Scientist: The target is a bacterial flavoprotein domain-containing protein, possibly just one domain of it.

Target sequence: MFDILVLLPCTGNTIAKLANGITDTPALMAAKAHLRNNRPLLISLSTNDALGMNMKNIGILMNTKHIFFIPFAQDNPGKKPNSMISHTELLIPSIEAALEGRQIQPVIGGAPCVE

Starting minibinder: SARLEAYLDKGSGEDVAVVADLVAGRAWFYYRENGKWRVQEITDPALRRRALEQDRPAEYELRPDDGKIRSVLIIPVAND

Structure prediction before any mutation:
């Protein structure tokens, strides 16, 4: 049993299945086992329908104990208005926060500019 | 980039991780240097393509500030 499980990338179908309790793949079965054992699950979402049908599923997962997100934002709001991707460069800080039971902030809108 | 190439050839390595976002077509190289994790986006097209061809769970070990090794499993789920 790993201390933390990361789904990276995690597409819209997997987000929807997880939010609705469907565990029909090895990845979803592993996620269920982690959550059942009160261990963190970190999601790096990457989907073209995040602000579409999957917005409700993302909301369910964000309100689920032990589920944390790598911060995410719209990648191309002009051409892909419903699409969101995670700031994957924040993977390690997100893991460190999740292992302490914390959601790294800000979760939506992107990482701070670091210079 | 020899460290990155060695990792891509072997599929594993100590204090390194290659993380690929197959949907975004981007990849990052994480490595530990002087007790701290650093990150670099893989911008070389050939190395990026090799990183994006990884489609399997990857296991990593982290050493947070308390010195305890923490195990991480990364599962790509890009094909649903």
């Amino acid at each position: 049993m790993f201390d933390i499980l990361v789904l990276l990338p995690c597409t819209g179908n997997t987000i929807a299945k997880l939010a609705n309790g469907i565990t029909d793949t090895p990845a979803l079965m592993a996620a269920k086992a982690h959550l059942r054992n009160n261990r963190p699950l970190l999601i790096s979402l990457s989907t073209n329908d995040a602000l579409g049908m999957n917005m409700k599923n993302i909301g369910i997962l964000m309100n689920t104990k032990h589920i944390f997100f790598i911060p995410f934002a719209q990648d191309n709001p002009g051409k892909k208005p419903n699409s969101m991707i995670s700031h994957t460069e924040l993977l390690i800080p997100s893991i460190e926060a999740a292992l302490e039971g914390r959601q790294i902030q800000p979760v939506i809108g992107g990482a701070p500019c670091v210079e | 980039s020899a460290r990155l190439e060695a990792y891509l050839d072997k599929g594993s390595g100590e204090d390194v991780a290659v993380v690929a976002d197959l949907v975004a077509g981007r990849a990052w190289f994480y490595y530990r240097e002087n007790g701290k994790w650093r990150v670099q986006e893989i911008t070389d097209p050939a190395l990026r393509r090799r990183a994006l061809e990884q489609d399997r769970p990857a296991e990593y070990e982290l050493r947070p500030d308390d010195g305890k090794i923490r195990s991480v499993l990364i599962i790509p789920v890009a094909n649903d």

Where is the site?

Colleague: The binder's fifth strand pairs with the target strand running from I4 to L8, while its sheet covers the target helix bearing L91, I92 and I95. All structures and outcomes here are computed predictions, untested by experiment. Each variant is made from and compared with the template, the best design so far.

Scientist: Which way does affinity move with Y30M, L62F, R70L and L73N? Y30 hydrogen-bonds to the target backbone around E89; the others touch target I92 and I95, L99, and F2 and L5, respectively.

Colleague: Sharply downward, in the prediction, with no reliable pose. Lost hydrogen bonds or hydrophobic contact could contribute, but no single substitution can be blamed.

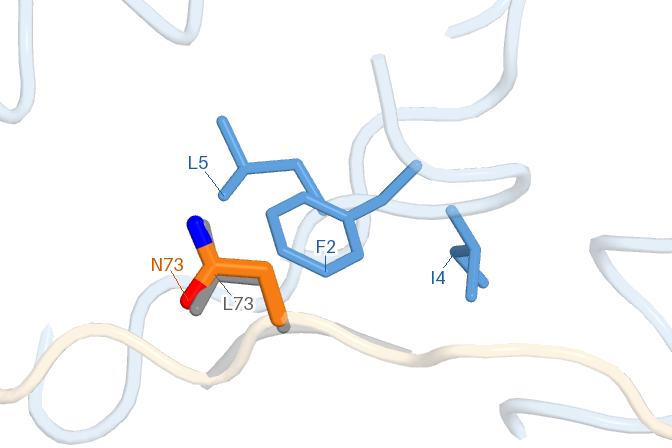
L73N beside target F2, I4 and L5, with the old side chain gray, the new one orange and target residues blue. Dashes in these pictures mark polar contacts in a single prediction; the text follows the consensus of the predictions, so the two can differ.

Scientist: Before I order L22V, W37Y, E59Q and L73R, do they hurt binding? L22 grazes target P9, W37 meets target I92, and E59 and L73 flank target F2.

Colleague: No, they are predicted to be neutral. The contacts persist, with arginine's long stem probably standing in for leucine.

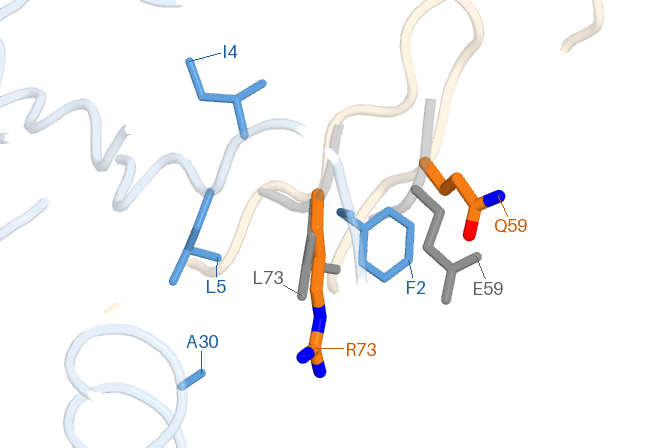
L73R and E59Q with target F2, I4, L5 and A30.

Scientist: What would you anticipate from L73F alone? That fifth-strand leucine lies against target F2 and L5.

Colleague: Essentially no change in predicted binding. Phenylalanine keeps those contacts and the strand pairing, though the binder's tail loses contact with target C10 and a hydrogen bond to target T14.

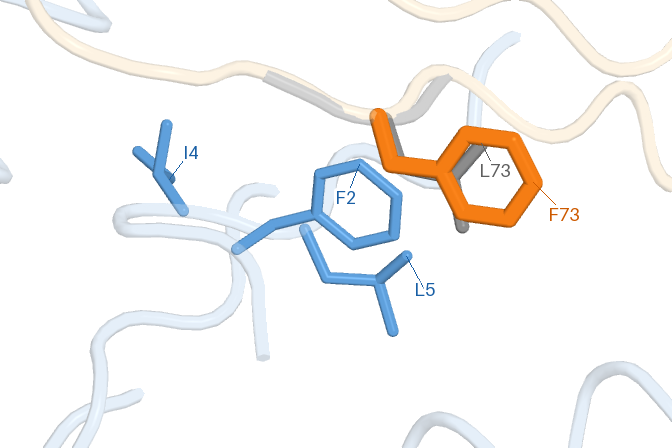
L73F with target F2, I4 and L5.

Scientist: Where does affinity go with D21S, E59R, V72F and I75R? D21 skims target P9, E59 meets target F2, V72 sits against target I4 and I95, and I75 against target L5 and A27.

Colleague: It is predicted to fall steeply, and the binder's placement becomes uncertain. Bulk at 72 or charge at 75 may suit these hydrophobic surfaces poorly.

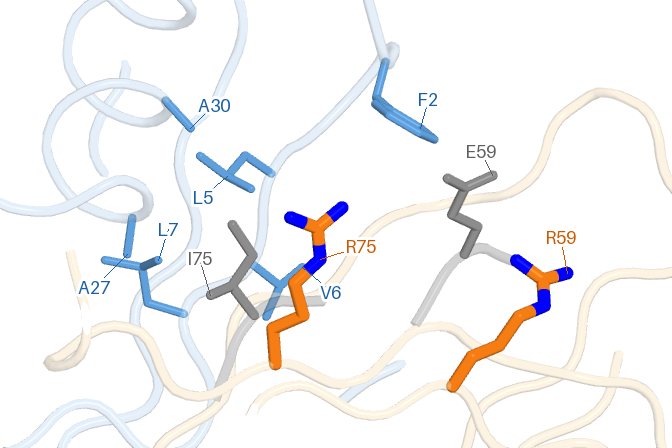
I75R and E59R, laid onto the template's pose, with target F2, L5 and A27.

Scientist: Does I74L hurt? This fifth-strand isoleucine rests on target V6.

Colleague: No, computed binding is about the same. Leucine keeps that contact and also reaches target L8, so either hydrophobic shape seems to fit.

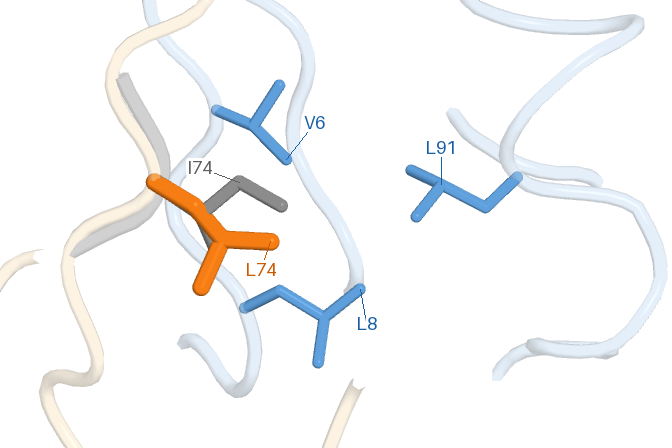
I74L with target V6, L8 and L91.

Scientist: What do you expect from A20Y, in the first strand, where alanine only brushes target L8 and P9?

Colleague: A large predicted decline, without a dependable pose. The ring may not fit, but alanine's slight contacts don't explain the result.

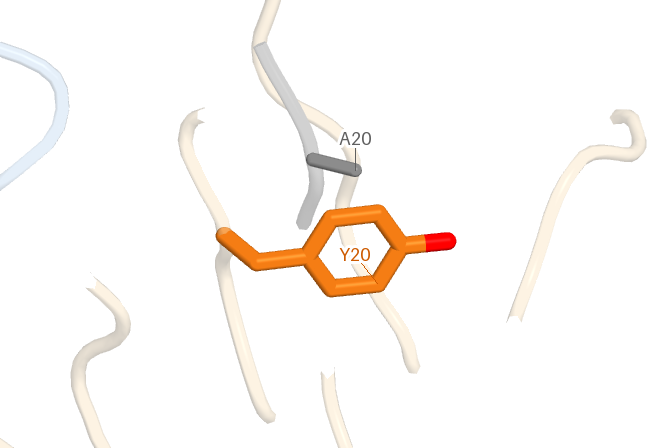
A20Y, with no target residue close enough to draw.

Scientist: Which direction for D21Y, L73K, V77I and D80S? D21 skims target P9, and L73 meets target F2 and L5. In the tail, V77 and D80 both touch target T14 and hydrogen-bond to target T11.

Colleague: Far downward, as modelled, with no settled placement. Larger side chains might crowd the target's P9 loop, though the effects can't be separated.

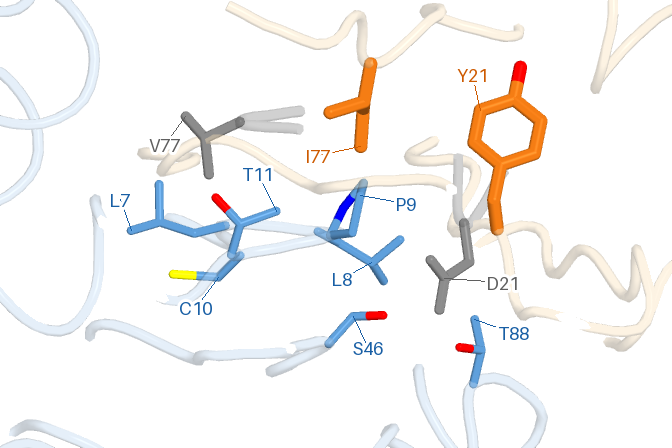
V77I and D21Y, laid onto the template's pose, with target P9, C10, T11, S46 and T88.

Scientist: Would L22K, L62N, L73I and I74L hurt? L22 grazes target P9, L62 covers target I92 and I95, and the other two line the target strand.

Colleague: Yes, predicted binding suffers, and the pose is uncertain. I74L is neutral alone; polar asparagine facing two target isoleucines is one plausible cause.

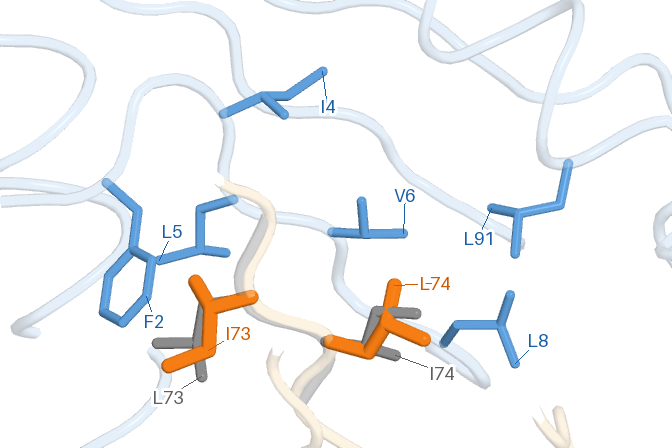
L73I and I74L with target F2, L5, V6 and L8.

Scientist: What would you anticipate from V19E, V23E, R70K and V77I? In order, the originals touch target L8 and L91, S46, L99, and C10 and T14.

Colleague: A steep computed decline, with no trustworthy pose. Burying glutamate at 19 between leucines would probably be costly, although the other substitutions may contribute.

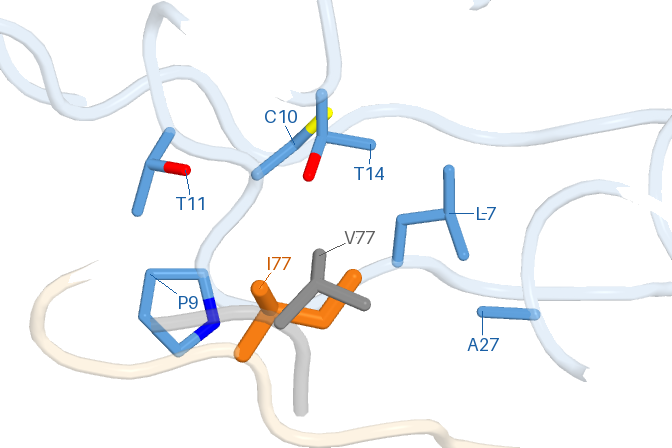
V77I with target P9, C10, T11 and T14.

Scientist: How does affinity move with just L73I, at the leucine against target F2 and L5?

Colleague: It stays put in the prediction. Packing and backbone hydrogen bonds persist, suggesting that this position accepts several side-chain shapes.

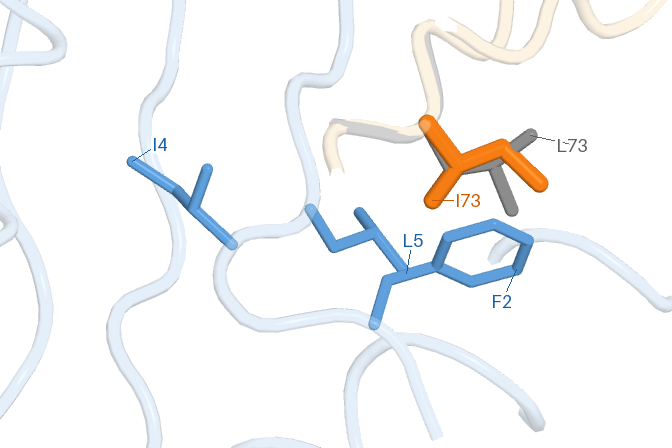
L73I with target F2, I4 and L5.

Scientist: Before I order V72L, is it harmful? The valine nestles against target I4 and I95.

Colleague: No, it is modelled as neutral. Leucine keeps both and adds target V6, while binder V77 loses contacts with target C10 and T11. A slightly larger aliphatic group apparently fits.

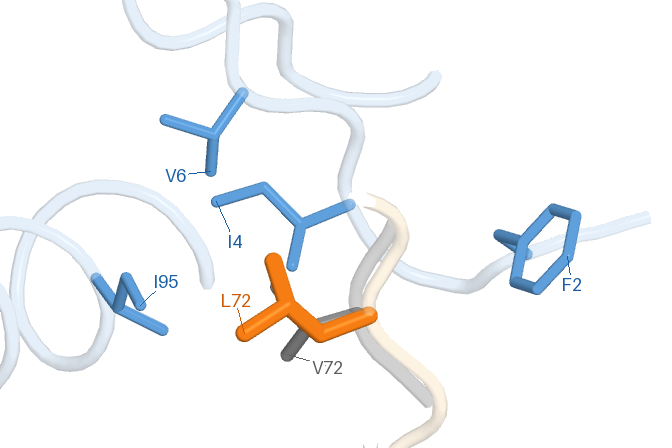
V72L with target F2, I4, V6 and I95.

Scientist: What do you expect from L22Y, W28Y, R70A and D80E? L22 grazes target P9, W28 covers target T88 and E89, R70 meets target L99, and D80 hydrogen-bonds to target T11, N13 and T14.

Colleague: Essentially no predicted change. Y22 rests on target P9 and Y28 keeps its partners, while A70 and E80 hardly reach the target. Binder D66 also nears the like-charged target E100. The lost contacts may be dispensable, or offset.

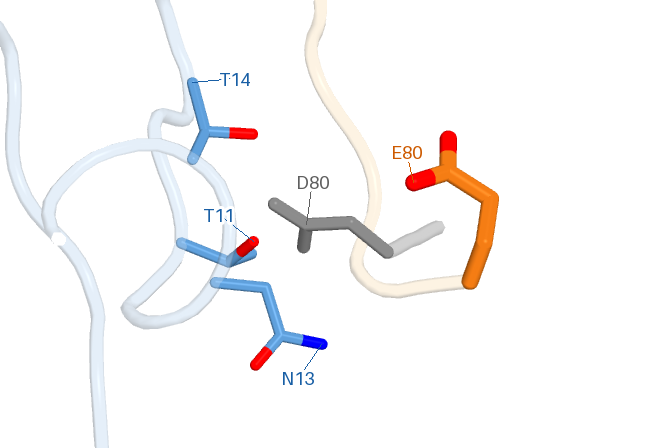
D80E with target T11, N13 and T14.

Scientist: Which way with Y30D? This second-strand tyrosine hydrogen-bonds to the target backbone and lies against target E89, L91 and I92.

Colleague: Nowhere; predicted affinity holds. Aspartate keeps only the contact with target I92, but binder D21 gains a hydrogen bond to target T88, which may compensate.

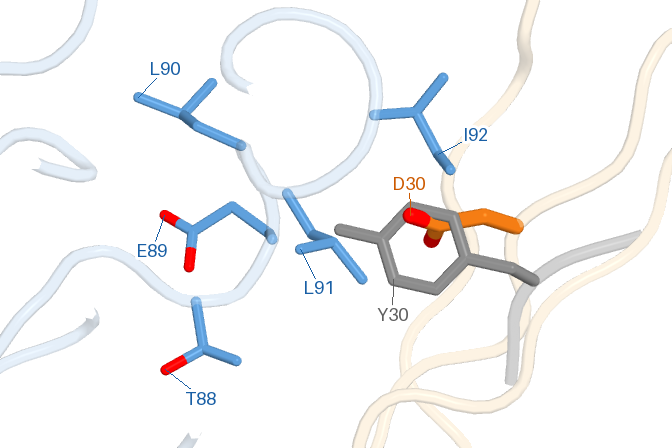
Y30D with target T88, E89, L91 and I92.

Scientist: Does D80I hurt, given that aspartate's hydrogen bonds to target T11, N13 and T14?

Colleague: No, it is computed to be neutral. Isoleucine makes no lasting target contact, so those terminal bonds probably add little, perhaps because water competes for them.

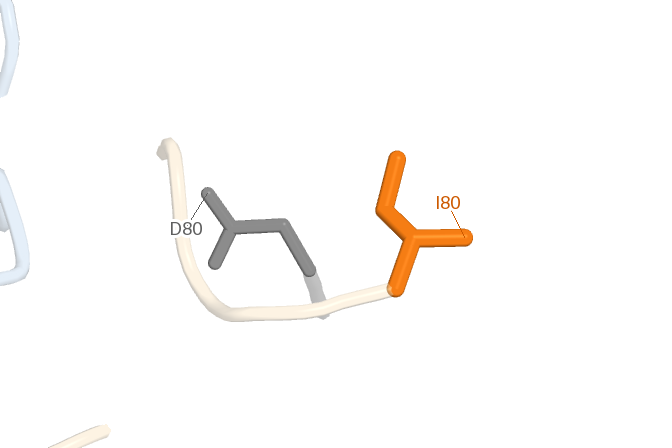
D80I, with the old binder laid onto the new pose and no target residue close enough to draw.

Scientist: What would you anticipate from V72S, at the valine against target I4 and I95?

Colleague: A large drop in predicted binding, with no convincing pose. Since leucine is tolerated, small polar serine probably fails to cover this hydrophobic patch.

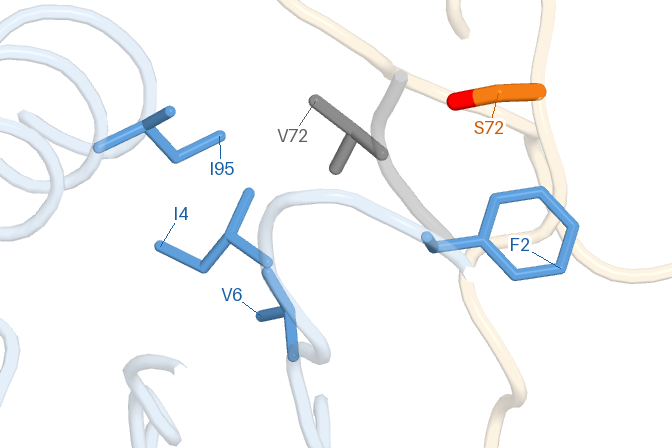
V72S, laid onto the template's pose, with target F2, I4, V6 and I95.

Scientist: Where does affinity go with P64L? That fourth-strand proline has no persistent target contact.

Colleague: Strongly upward, by prediction, and this variant becomes the template. L64 and its neighbour D65 now both lie against target E96. Leucine may cover the glutamate's hydrocarbon stem, and removing proline may let the backbone settle closer.

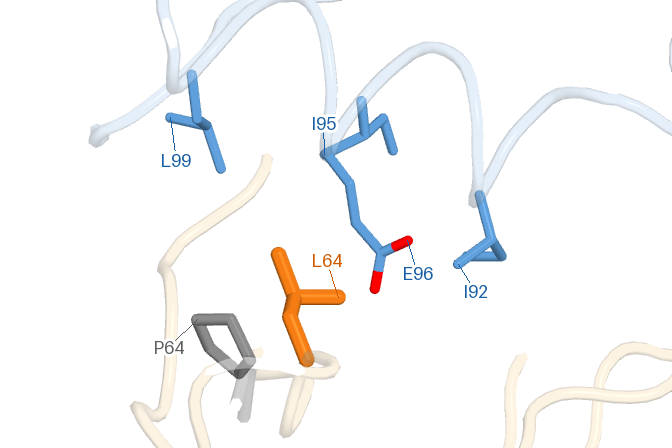
P64L with target I92, I95, E96 and L99.

Scientist: On that template, would E14H, V16Q, L22P and L73F hurt? E14 and V16 make no regular target contact, L22 grazes target P9, and L73 meets target F2 and L5.

Colleague: No, they are predicted to help, and all four join P64L in the template. Contacts at these positions are essentially unchanged, so they don't explain the gain. L73F alone is neutral in the starting design, and no one substitution can take credit.

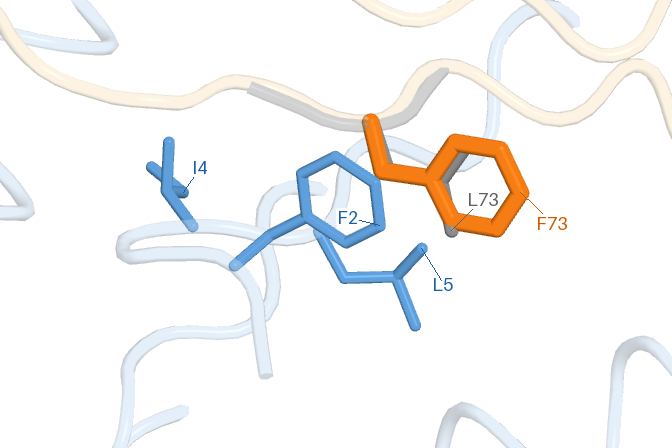
L73F with target F2, I4 and L5.

Scientist: What do you expect from V72P, again at the valine touching target I4 and I95?

Colleague: A severe predicted decline, with no reliable placement. Proline probably distorts the strand between binder S71 and F73, which both pair with the target backbone.

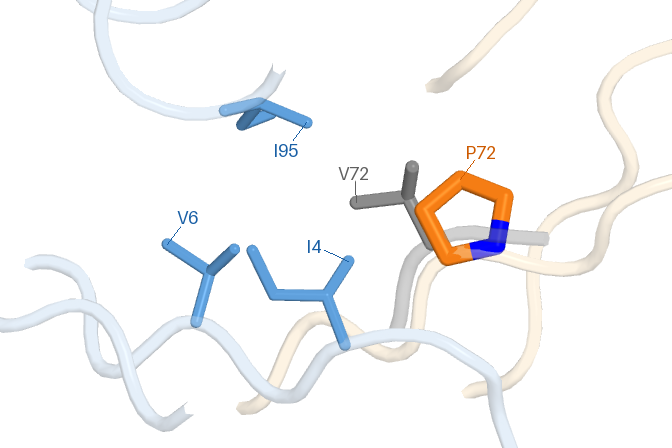
V72P with target I4, V6 and I95.

Scientist: Which design is best overall?

Colleague: The one carrying E14H, V16Q, L22P, P64L and L73F, predicted to bind far better than the start, with a confidently modelled interface.

Its sequence: SARLEAYLDKGSGHDQAVVADPVAGRAWFYYRENGKWRVQEITDPALRRRALEQDRPAEYELRLDDGKIRSVFIIPVAND

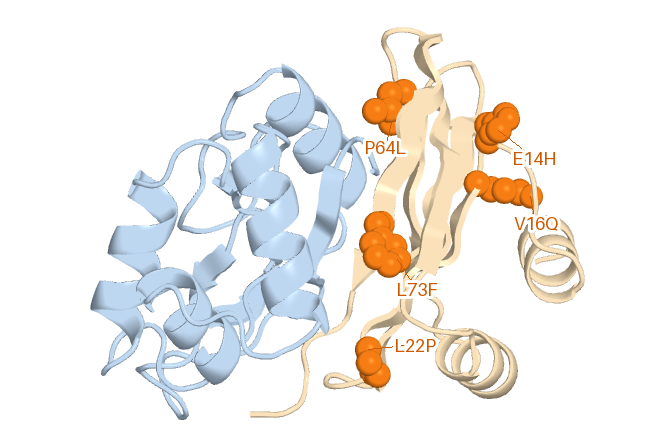
The whole final complex, with the target pale blue, the binder pale orange and side chains that differ from the start as orange spheres.

Scientist: So what does this target want from a binder?

Colleague: The predictions favor a regular strand at binder positions 71 to 75, paired with the target's backbone. Position 72 wants an aliphatic side chain, valine or leucine, against target I4 and I95. Position 74 accepts isoleucine or leucine, while 73 accommodates leucine, isoleucine, phenylalanine and, in one combination, arginine. Leucine at 64, reaching target E96, gives the clearest predicted gain.

Binder V19, I75 and V77 supply further hydrophobic contacts and seem worth keeping, though they change only in groups. The hydrogen bonds from binder Y30 and D80 each appear dispensable. The predictions argue against serine or proline at 72 and tyrosine at 20, and, less certainly, against charge at 19 or 75 and asparagine at 62.